Engineer: The target is a TerB family tellurite resistance protein from a Saprospiraceae bacterium: MTKYFDSISSEDKEILAEAFINITLLIASSDNKLTQKEIDEAVNTIKVRGYEANSLFSEFYDQINLTFKDDLEKASHEHNIDKKELDYYTRKISRVNAILERLPTAVAKQLIKDYKSFAHRIANSDGGILGFAKISIEERNLINLPMIMPIMHDEEEE

The starting nanobody, numbered sequentially along its chain, is: QVQLQESGGGLVQAGGSLRLSCAASGRTSRIFTMGWFRQAPGKEREFVAAIRIGVPFTKYVDSVKGRFTISRDNSKNTVYLEMNSLKPEDTAVYYCGAARPYLDDFEVPEEWDYWGQGTQVTVSS

Here is the predicted structure of the unmutated complex.
């Protein structure tokens, strides 16, 4: 399991890592702005995962954490953060699909779960007292990350 | 497999309106994009409009922008094309298409995974 991340090309690892940035910017773009709360939540979540993850993922998150804040800030200035750009970030996130297909199923499922829970944390970072009431129907759909292919459902359900 | 069924075509006078529907059934959980193409006699199938499932994004070919509106219902399984200010040049068989999240170019029919049988729209002068 651990060697699967070691045997993936550095370009593949970079695409998997960049997805967290693109998810942050996707959710920010749905509100036409990236807030400091969203930046802080994204950075903090990646840091905590490096600390708490099992050995399979702890190295993966540790590597991401080394540059994540700087990479997020750089990416936020390279392209507009507004609703017109949702498809731009959607396309960048979807690049994980080809890589997820090559990973062991358990690894891919855990990573998809990690992406979705990350999206949920970002969407809720501005939630305040009534967090559930502040998630719009649009944001609720986005945190399901519909651009990421479900691993098991259609093929196994047949 | 995914099955797509179009409805709502017909004959209408220029300046009129029609609403096309496309119902998707079967293994739809992997569908990320639905849309419409059209094909006039003797011409290539051309892109009309697309909508993402779960992301608020739509795209239109320039010739229909402002006249046609693509939308979908709350269930994610049915998309609509509202066609207003119809012109004789809009006469074509309209095809519903669907794609998994590998679609890169909306205008390339070969990048779409599933197709309906088509519904005829005829706009008379």
């Amino acid at each position: 399991m651990t060697k699967y991340f070691d045997s993936i090309s550095s370009e593949d690892k970079e695409i998997l890592a960049e997805a967290f940035i693109n998810i942050t910017l996707l959710i920010a773009s749905s509100d036409n702005k990236l807030t400091q709360k969203e930046i802080d939540e994204a950075v903090n979540t990646i840091k905590v995962r490096g600390y708490e993850a099992n050995s399979l993922f702890s190295e993966f998150y540790d590597q991401i954490n080394l540059t994540f804040k700087d990479d997020l800030e750089k990416a936020s200035h390279e392209h507009n953060i507004d609703k017109k750009e949702l498809d731009y970030y959607t396309r960048k996130i979807s690049r994980v699909n080809a890589i997820l297909e090559r990973l062991p199923t358990a690894v891919a499922k855990q990573l998809i779960k990690d992406y979705k829970s990350f999206a949920h944390r970002i969407a809720n970072s501005d939630g305040g007292i009534l967090g559930f009431a502040k998630i719009s129907i649009e944001e609720r759909n986005l945190i399901n990350l519909p651009m990421i292919m479900p691993i098991m459902h259609d093929e196994e359900e047949e | 497999q995914v099955q797509l069924q179009e409805s709502g075509g017909g004959l209408v006078q220029a300046g009129g309106s029609l609403r096309l529907s496309c119902a998707a059934s079967g293994r739809t959980s992997r569908i990320f994009t639905m849309g419409w193409f059209r094909q006039a006699p003797g011409k290539e199938r051309e892109f009309v409009a697309a909508i993402r499932i779960g992301v608020p994004f739509t795209k239109y070919v320039d010739s229909v922008k402002g006249r046609f509106t693509i939308s979908r219902d709350n269930s994610k399984n049915t998309v609509y094309l509202e066609m207003n200010s119809l012109k004789p040049e809009d006469t074509a068989v309209y095809y519903c298409g669907a794609a998994r999240p590998y679609l890169d170019d909306f205008e390339v029919p070969e990048e779409w995974d599933y197709w309906g049988q088509g519904t005829q729209v005829t706009v008379s002068s």

Analyst: Every structure and binding outcome here is a computed prediction, with none measured.

Engineer: Is the first trial's mutation, F32W, likely to make the binder stickier?

Analyst: No, it is predicted to be far less sticky, so the start stands. The binder's F32, in CDR1, rests against the target's T90, P146 and M147. With tryptophan, no reliable binding position emerges. That largely nonpolar patch may lack room for a double ring.

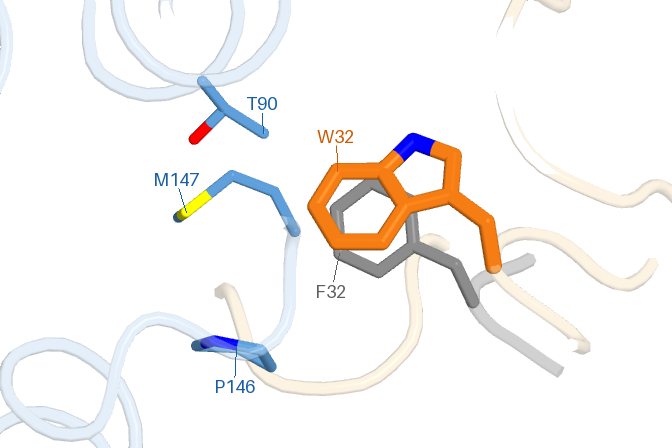
F32W, with the old side chain gray, the new one orange, and target residues T90, P146 and M147 blue. Here and below, any dashes link polar atoms that lie close in one sampled model; the text goes by what most predictions agree on, which may be fewer bonds.

Engineer: Does F57Y in CDR2 make a better or a worse binder?

Analyst: A worse one, by prediction, and it is dropped. The binder's F57 lies against the target's D87, while the tyrosine variant has no dependable placement. Only a hydroxyl is added, which suggests a site particular about size or polarity.

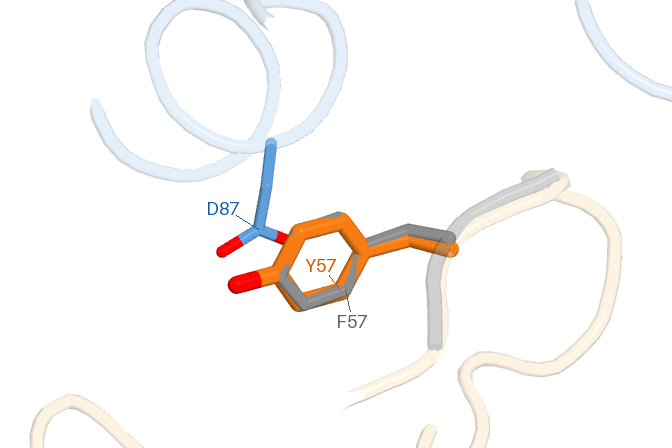
F57Y beside the target's D87.

Engineer: Would it bind better or worse after F32L, V55L and P101G together?

Analyst: Far worse, the model suggests, so none is kept. Besides F32's contacts, this puts at risk V55 of CDR2 against the target's L142, and P101 of CDR3 against the target's M147 and M149. The complex becomes uncertain. Losing an aromatic ring or proline's rigidity could matter, but the effects cannot be separated.

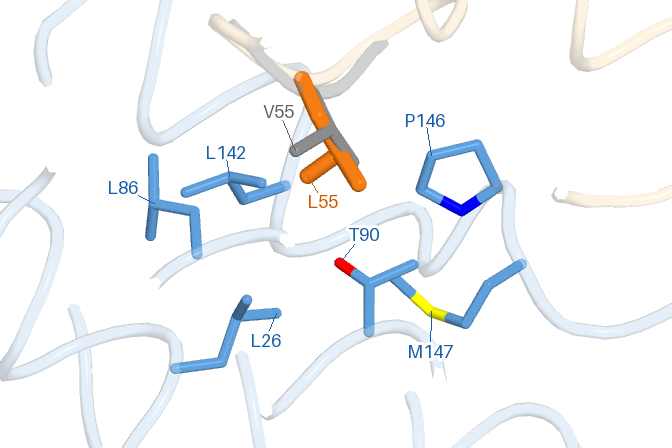
V55L overlaid on the earlier design's pose, near target residues L86, T90, L142, P146 and M147.

Engineer: How do R27Y, F57Y and R100V look for binding?

Analyst: Very poor; predicted binding deteriorates sharply, and we keep the start. The binder's R27 in CDR1 forms a salt bridge with the target's E158, and its R100 in CDR3 leans on the target's M149. The variant loses both long, positive side chains and cannot be placed with confidence. F57Y already hurts alone, and the arginines' individual shares are unknown.

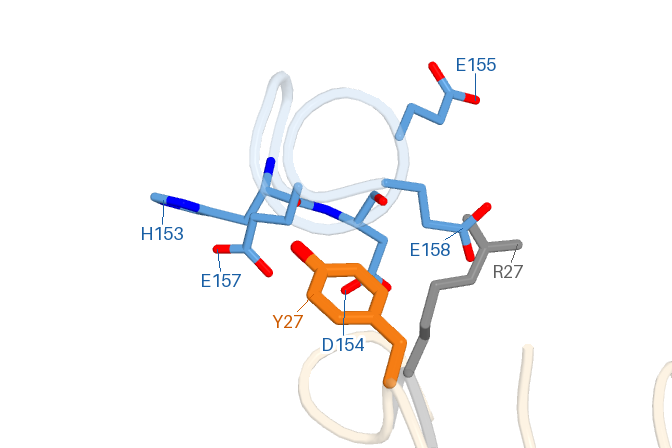
R27Y superimposed on the earlier pose, with the target's H153, D154, E155, E157 and E158.

Engineer: Does S29F in CDR1 reduce affinity?

Analyst: Yes, predicted affinity falls steeply, and the mutation is discarded. The binder's S29 only grazes the target's P150, yet phenylalanine leaves no convincing complex. A large ring might crowd the target or distort the loop; such a light contact doesn't settle which.

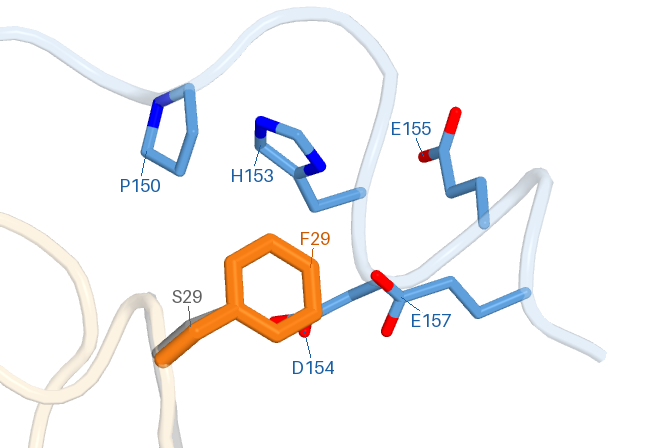
S29F laid onto the earlier pose, near the target's P150, H153, D154, E155 and E157.

Engineer: Is F57S likely to make it stickier?

Analyst: No, likely much less sticky, so F57 stays. Serine could in principle hydrogen-bond to the target's D87, but no clear binding arrangement appears. The broad surface of the phenyl ring seems more useful here than a small polar group.

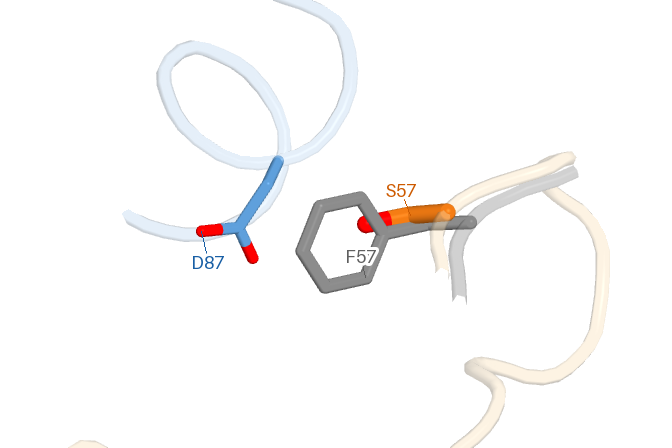
F57S next to the target's D87.

Engineer: Is the binder better or worse with P56Y?

Analyst: Much worse in the prediction, and the start remains the best design so far. The binder's P56, in CDR2, nestles against the target's L86 and E138. With tyrosine, its position on the target is unresolved. Proline is compact and restricts the backbone, and either property may help this loop fit.

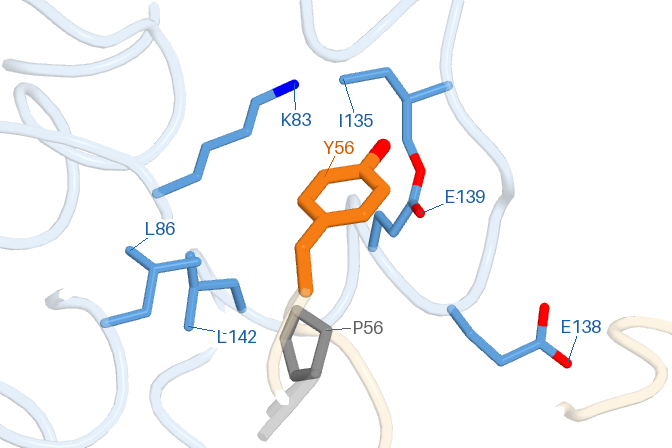
P56Y among target residues K83, L86, I135, E138, E139 and L142.

Engineer: Would R30H, R52S and F57V leave it binding better or worse?

Analyst: Far worse, as modelled, and all are set aside. The binder's R30 in CDR1 touches the target's M149 and P150 and pairs with E155. Its R52 in CDR2 bridges to the target's D87, though close to the like-charged R91. No trustworthy complex remains. Removing two salt bridges along with F57's ring probably outweighs any relief from repulsion.

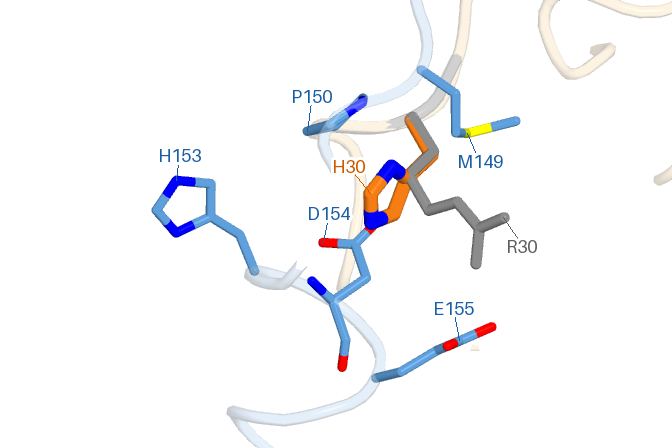
R30H overlaid on the earlier pose, with the target's M149, P150, H153, D154 and E155.

Engineer: How does F57E look?

Analyst: Very poor, with a large predicted loss, so it isn't carried forward. The variant finds no settled place on the target. Glutamate removes the ring and would put a negative charge by the target's D87, plausibly adding repulsion to lost packing.

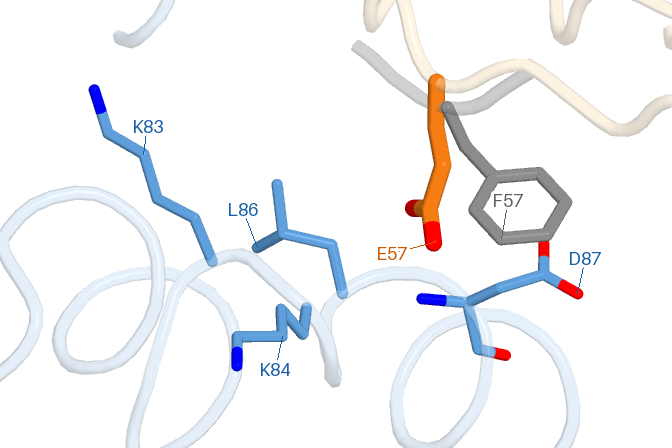
F57E set onto the earlier pose, near the target's K83, K84, L86 and D87.

Engineer: Do R30Q, P56H and R100Y together reduce affinity?

Analyst: Yes, the computed drop is large, and the start is retained. Glutamine cannot reproduce R30's salt bridge with the target's E155, while histidine and tyrosine reshape the spots that meet the target's L86 and M149. The binding geometry becomes doubtful, and no one mutation can be blamed.

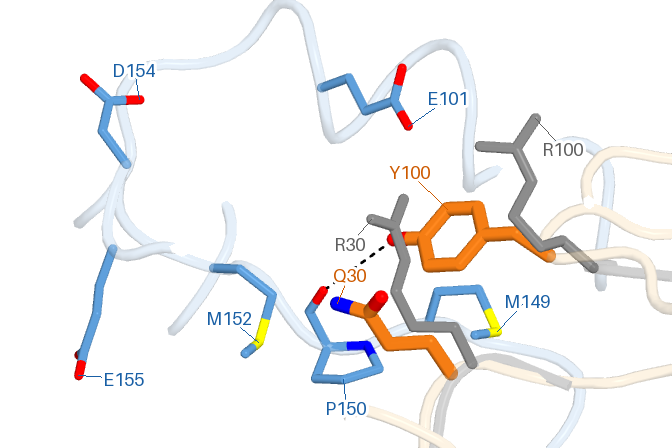
R30Q and R100Y with target residues E101, M149, P150, M152, D154 and E155.

Engineer: Is V55I likely to make the binder stickier?

Analyst: Yes, likely stickier, and this becomes the best design so far. The binder's residue 55 contacts the target's L142 both before and after. Isoleucine keeps valine's branching near the backbone and adds one carbon, so it may fill this hydrophobic spot more snugly. Leucine appeared only with other mutations, so it offers no fair comparison.

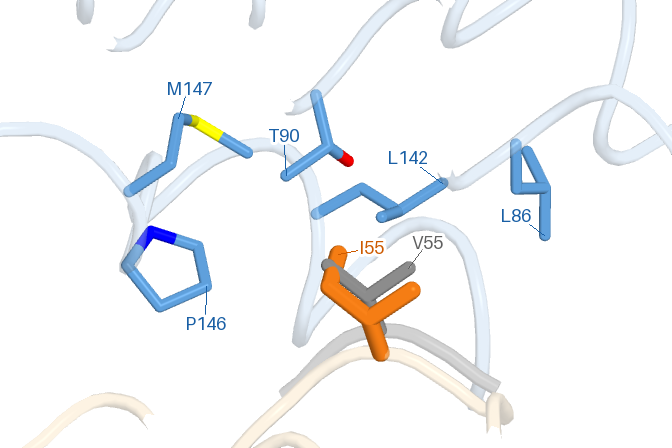
V55I among the target's L86, T90, L142, P146 and M147.

Engineer: On top of that, does L103G in CDR3 give a better or a worse binder?

Analyst: A better one, according to the prediction, so it joins V55I in the best design so far. Neither leucine nor glycine holds a steady contact with the target, and the binder's neighboring D104 actually loses its salt bridge to the target's R91. The contacts don't explain the gain; perhaps glycine lets the loop settle more comfortably.

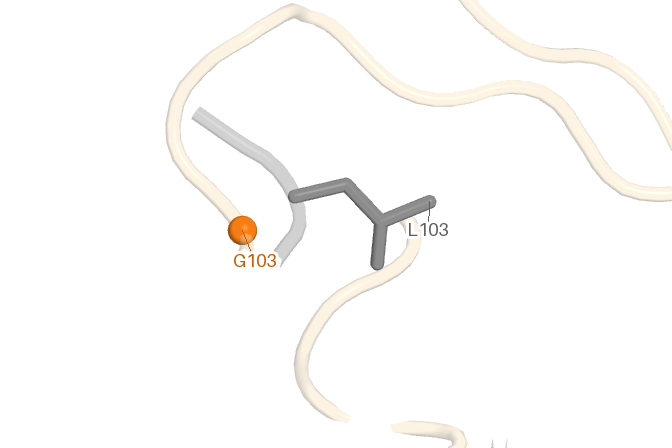
L103G, with no target residue close enough to be drawn.

Engineer: Would it bind better or worse after E111G?

Analyst: Neither; predicted binding is similar, so the mutation isn't adopted. This CDR3 position has no lasting contact with the target in either form. Elsewhere, the binder's R27 picks up a contact with the target's E156, without evident benefit.

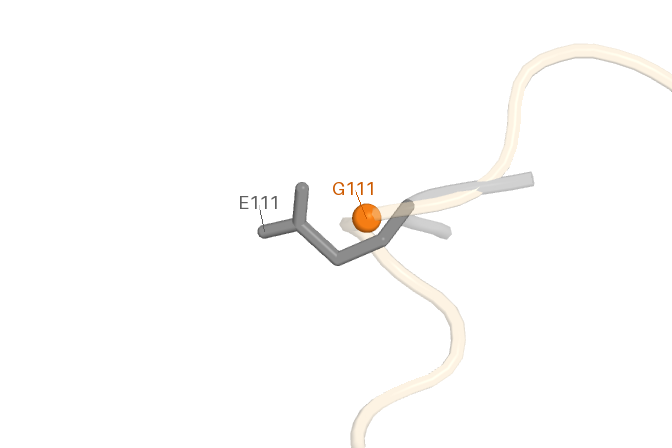
E111G, with no target residue near enough to show.

Engineer: How do G54F, P56N and P101G look?

Analyst: Very poor; modelled binding falls far below the best design so far, which stands. The binder's G54 in CDR2 brushes the target's N141, L142 and P146, and P56 meets L86. Its P101 touches the target's M147 and M149 and has a backbone hydrogen bond to N97. The variant has no credible placement. Bulk at 54 or the loss of either proline could be responsible.

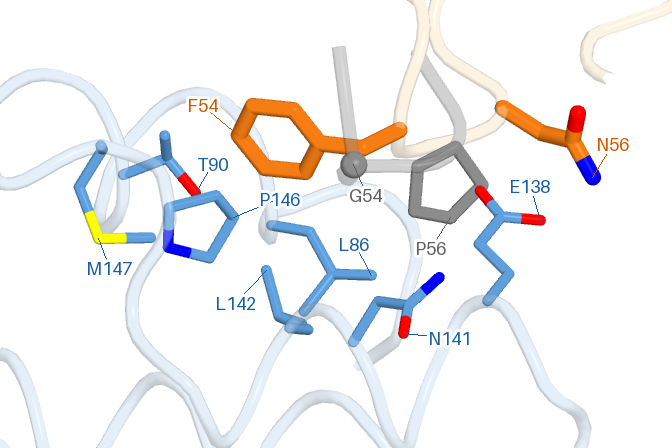
G54F and P56N with the target's L86, T90, E138, N141, L142, P146 and M147.

Engineer: Do F32L, G54L and D104R reduce affinity?

Analyst: Yes, heavily in the prediction, and none goes forward. The backbone of the binder's D104 hydrogen-bonds to the target's R91, so arginine there could bring two positive charges together. The trial also removes F32's ring and again enlarges G54. With the complex left undefined, these remain possible causes only.

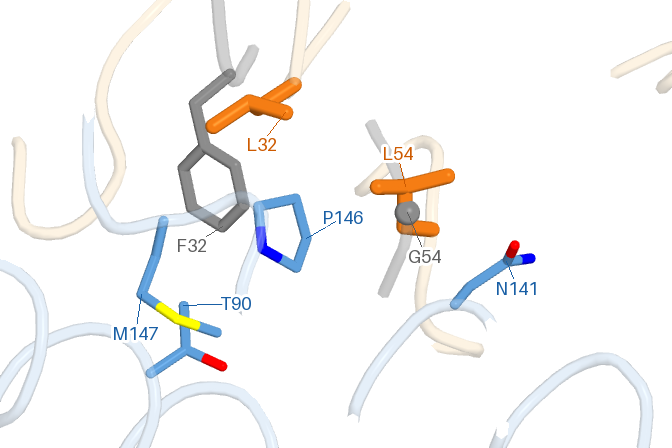
F32L and G54L near the target's T90, N141, P146 and M147.

Engineer: Are E107G, V108L and E111G likely to make it stickier?

Analyst: Yes, likely stickier, and all three enter the best design so far. None of these CDR3 positions touches the target consistently, before or after. An indirect effect through loop shape or reduced negative charge is possible. E111G alone made little difference, which hints at the other two or at the combination, without singling one out.

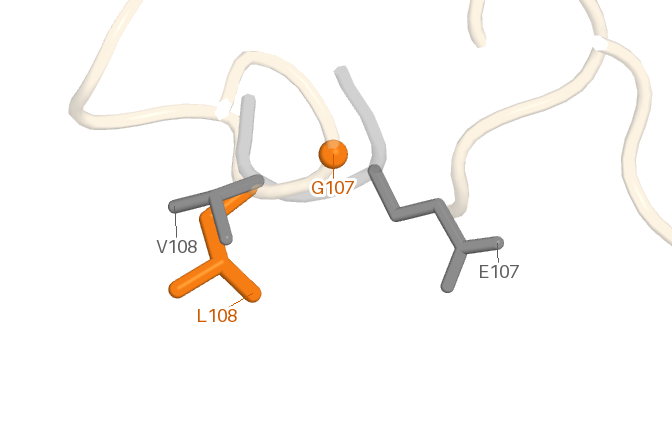
E107G and V108L, with no target residue within drawing range.

Engineer: Is the binder better or worse with F57D?

Analyst: Far worse, as computed, so phenylalanine stays. The ring's contact with the target's D87 gives way to an unresolved complex. Charge repulsion may contribute, but neutral serine and tyrosine also lose out, suggesting that phenylalanine's particular shape and nonpolar surface matter.

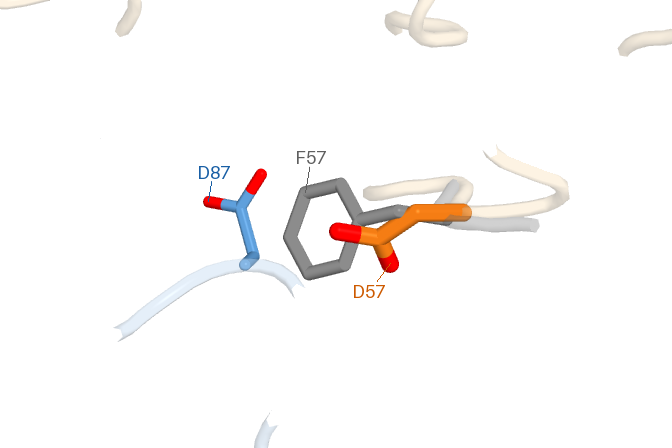
F57D overlaid on the earlier pose beside the target's D87.

Engineer: Which design comes out best overall?

Analyst: The one carrying V55I, L103G, E107G, V108L and E111G. It is predicted to bind far better than the start, with moderate confidence in its interface: QVQLQESGGGLVQAGGSLRLSCAASGRTSRIFTMGWFRQAPGKEREFVAAIRIGIPFTKYVDSVKGRFTISRDNSKNTVYLEMNSLKPEDTAVYYCGAARPYGDDFGLPEGWDYWGQGTQVTVSS

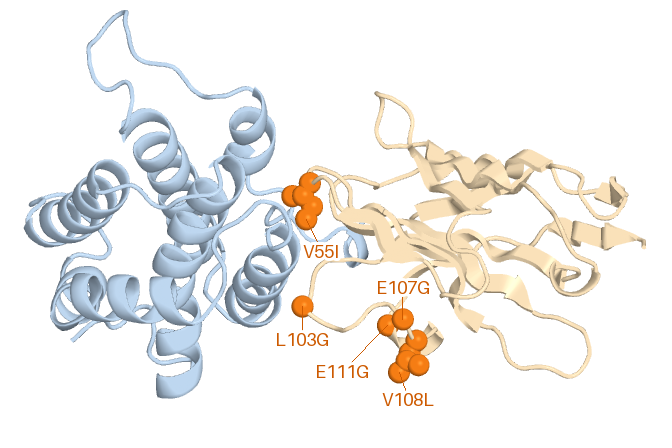
The final complex, with the target pale blue, the binder pale orange, and side chains that differ from the start as orange spheres.

Engineer: What does this target want from a binder?

Analyst: The predictions favor closely fitted nonpolar side chains. Binder F32 covers the target's T90, P146 and M147. In CDR2, binder I55 meets T90 and L142, P56 meets L86, and F57 meets D87. Single mutations support phenylalanine at 32 and 57, isoleucine at 55 and proline at 56.

The target's M149 gathers binder R30, R100, P101 and Y102. P101 also touches the target's M147 and hydrogen-bonds to N97 through its backbone, while Y102 lies against N97, A98 and E101 and hydrogen-bonds to E101. Binder arginines supply the salt bridges, R52 to D87 and, in the final model, R27 to E155. These preferences are less certain, since Y102 is never varied and the others change only in groups.

The predictions argue against large rings at binder positions 29 and 56, tryptophan at 32, and polar or acidic replacements at 57. Bulk at 54 and a positive charge at 104 are suspect, though never isolated. They favor preserving the contacting residues, enlarging 55 modestly, and adjusting the parts of CDR3 that lack steady contact with the target.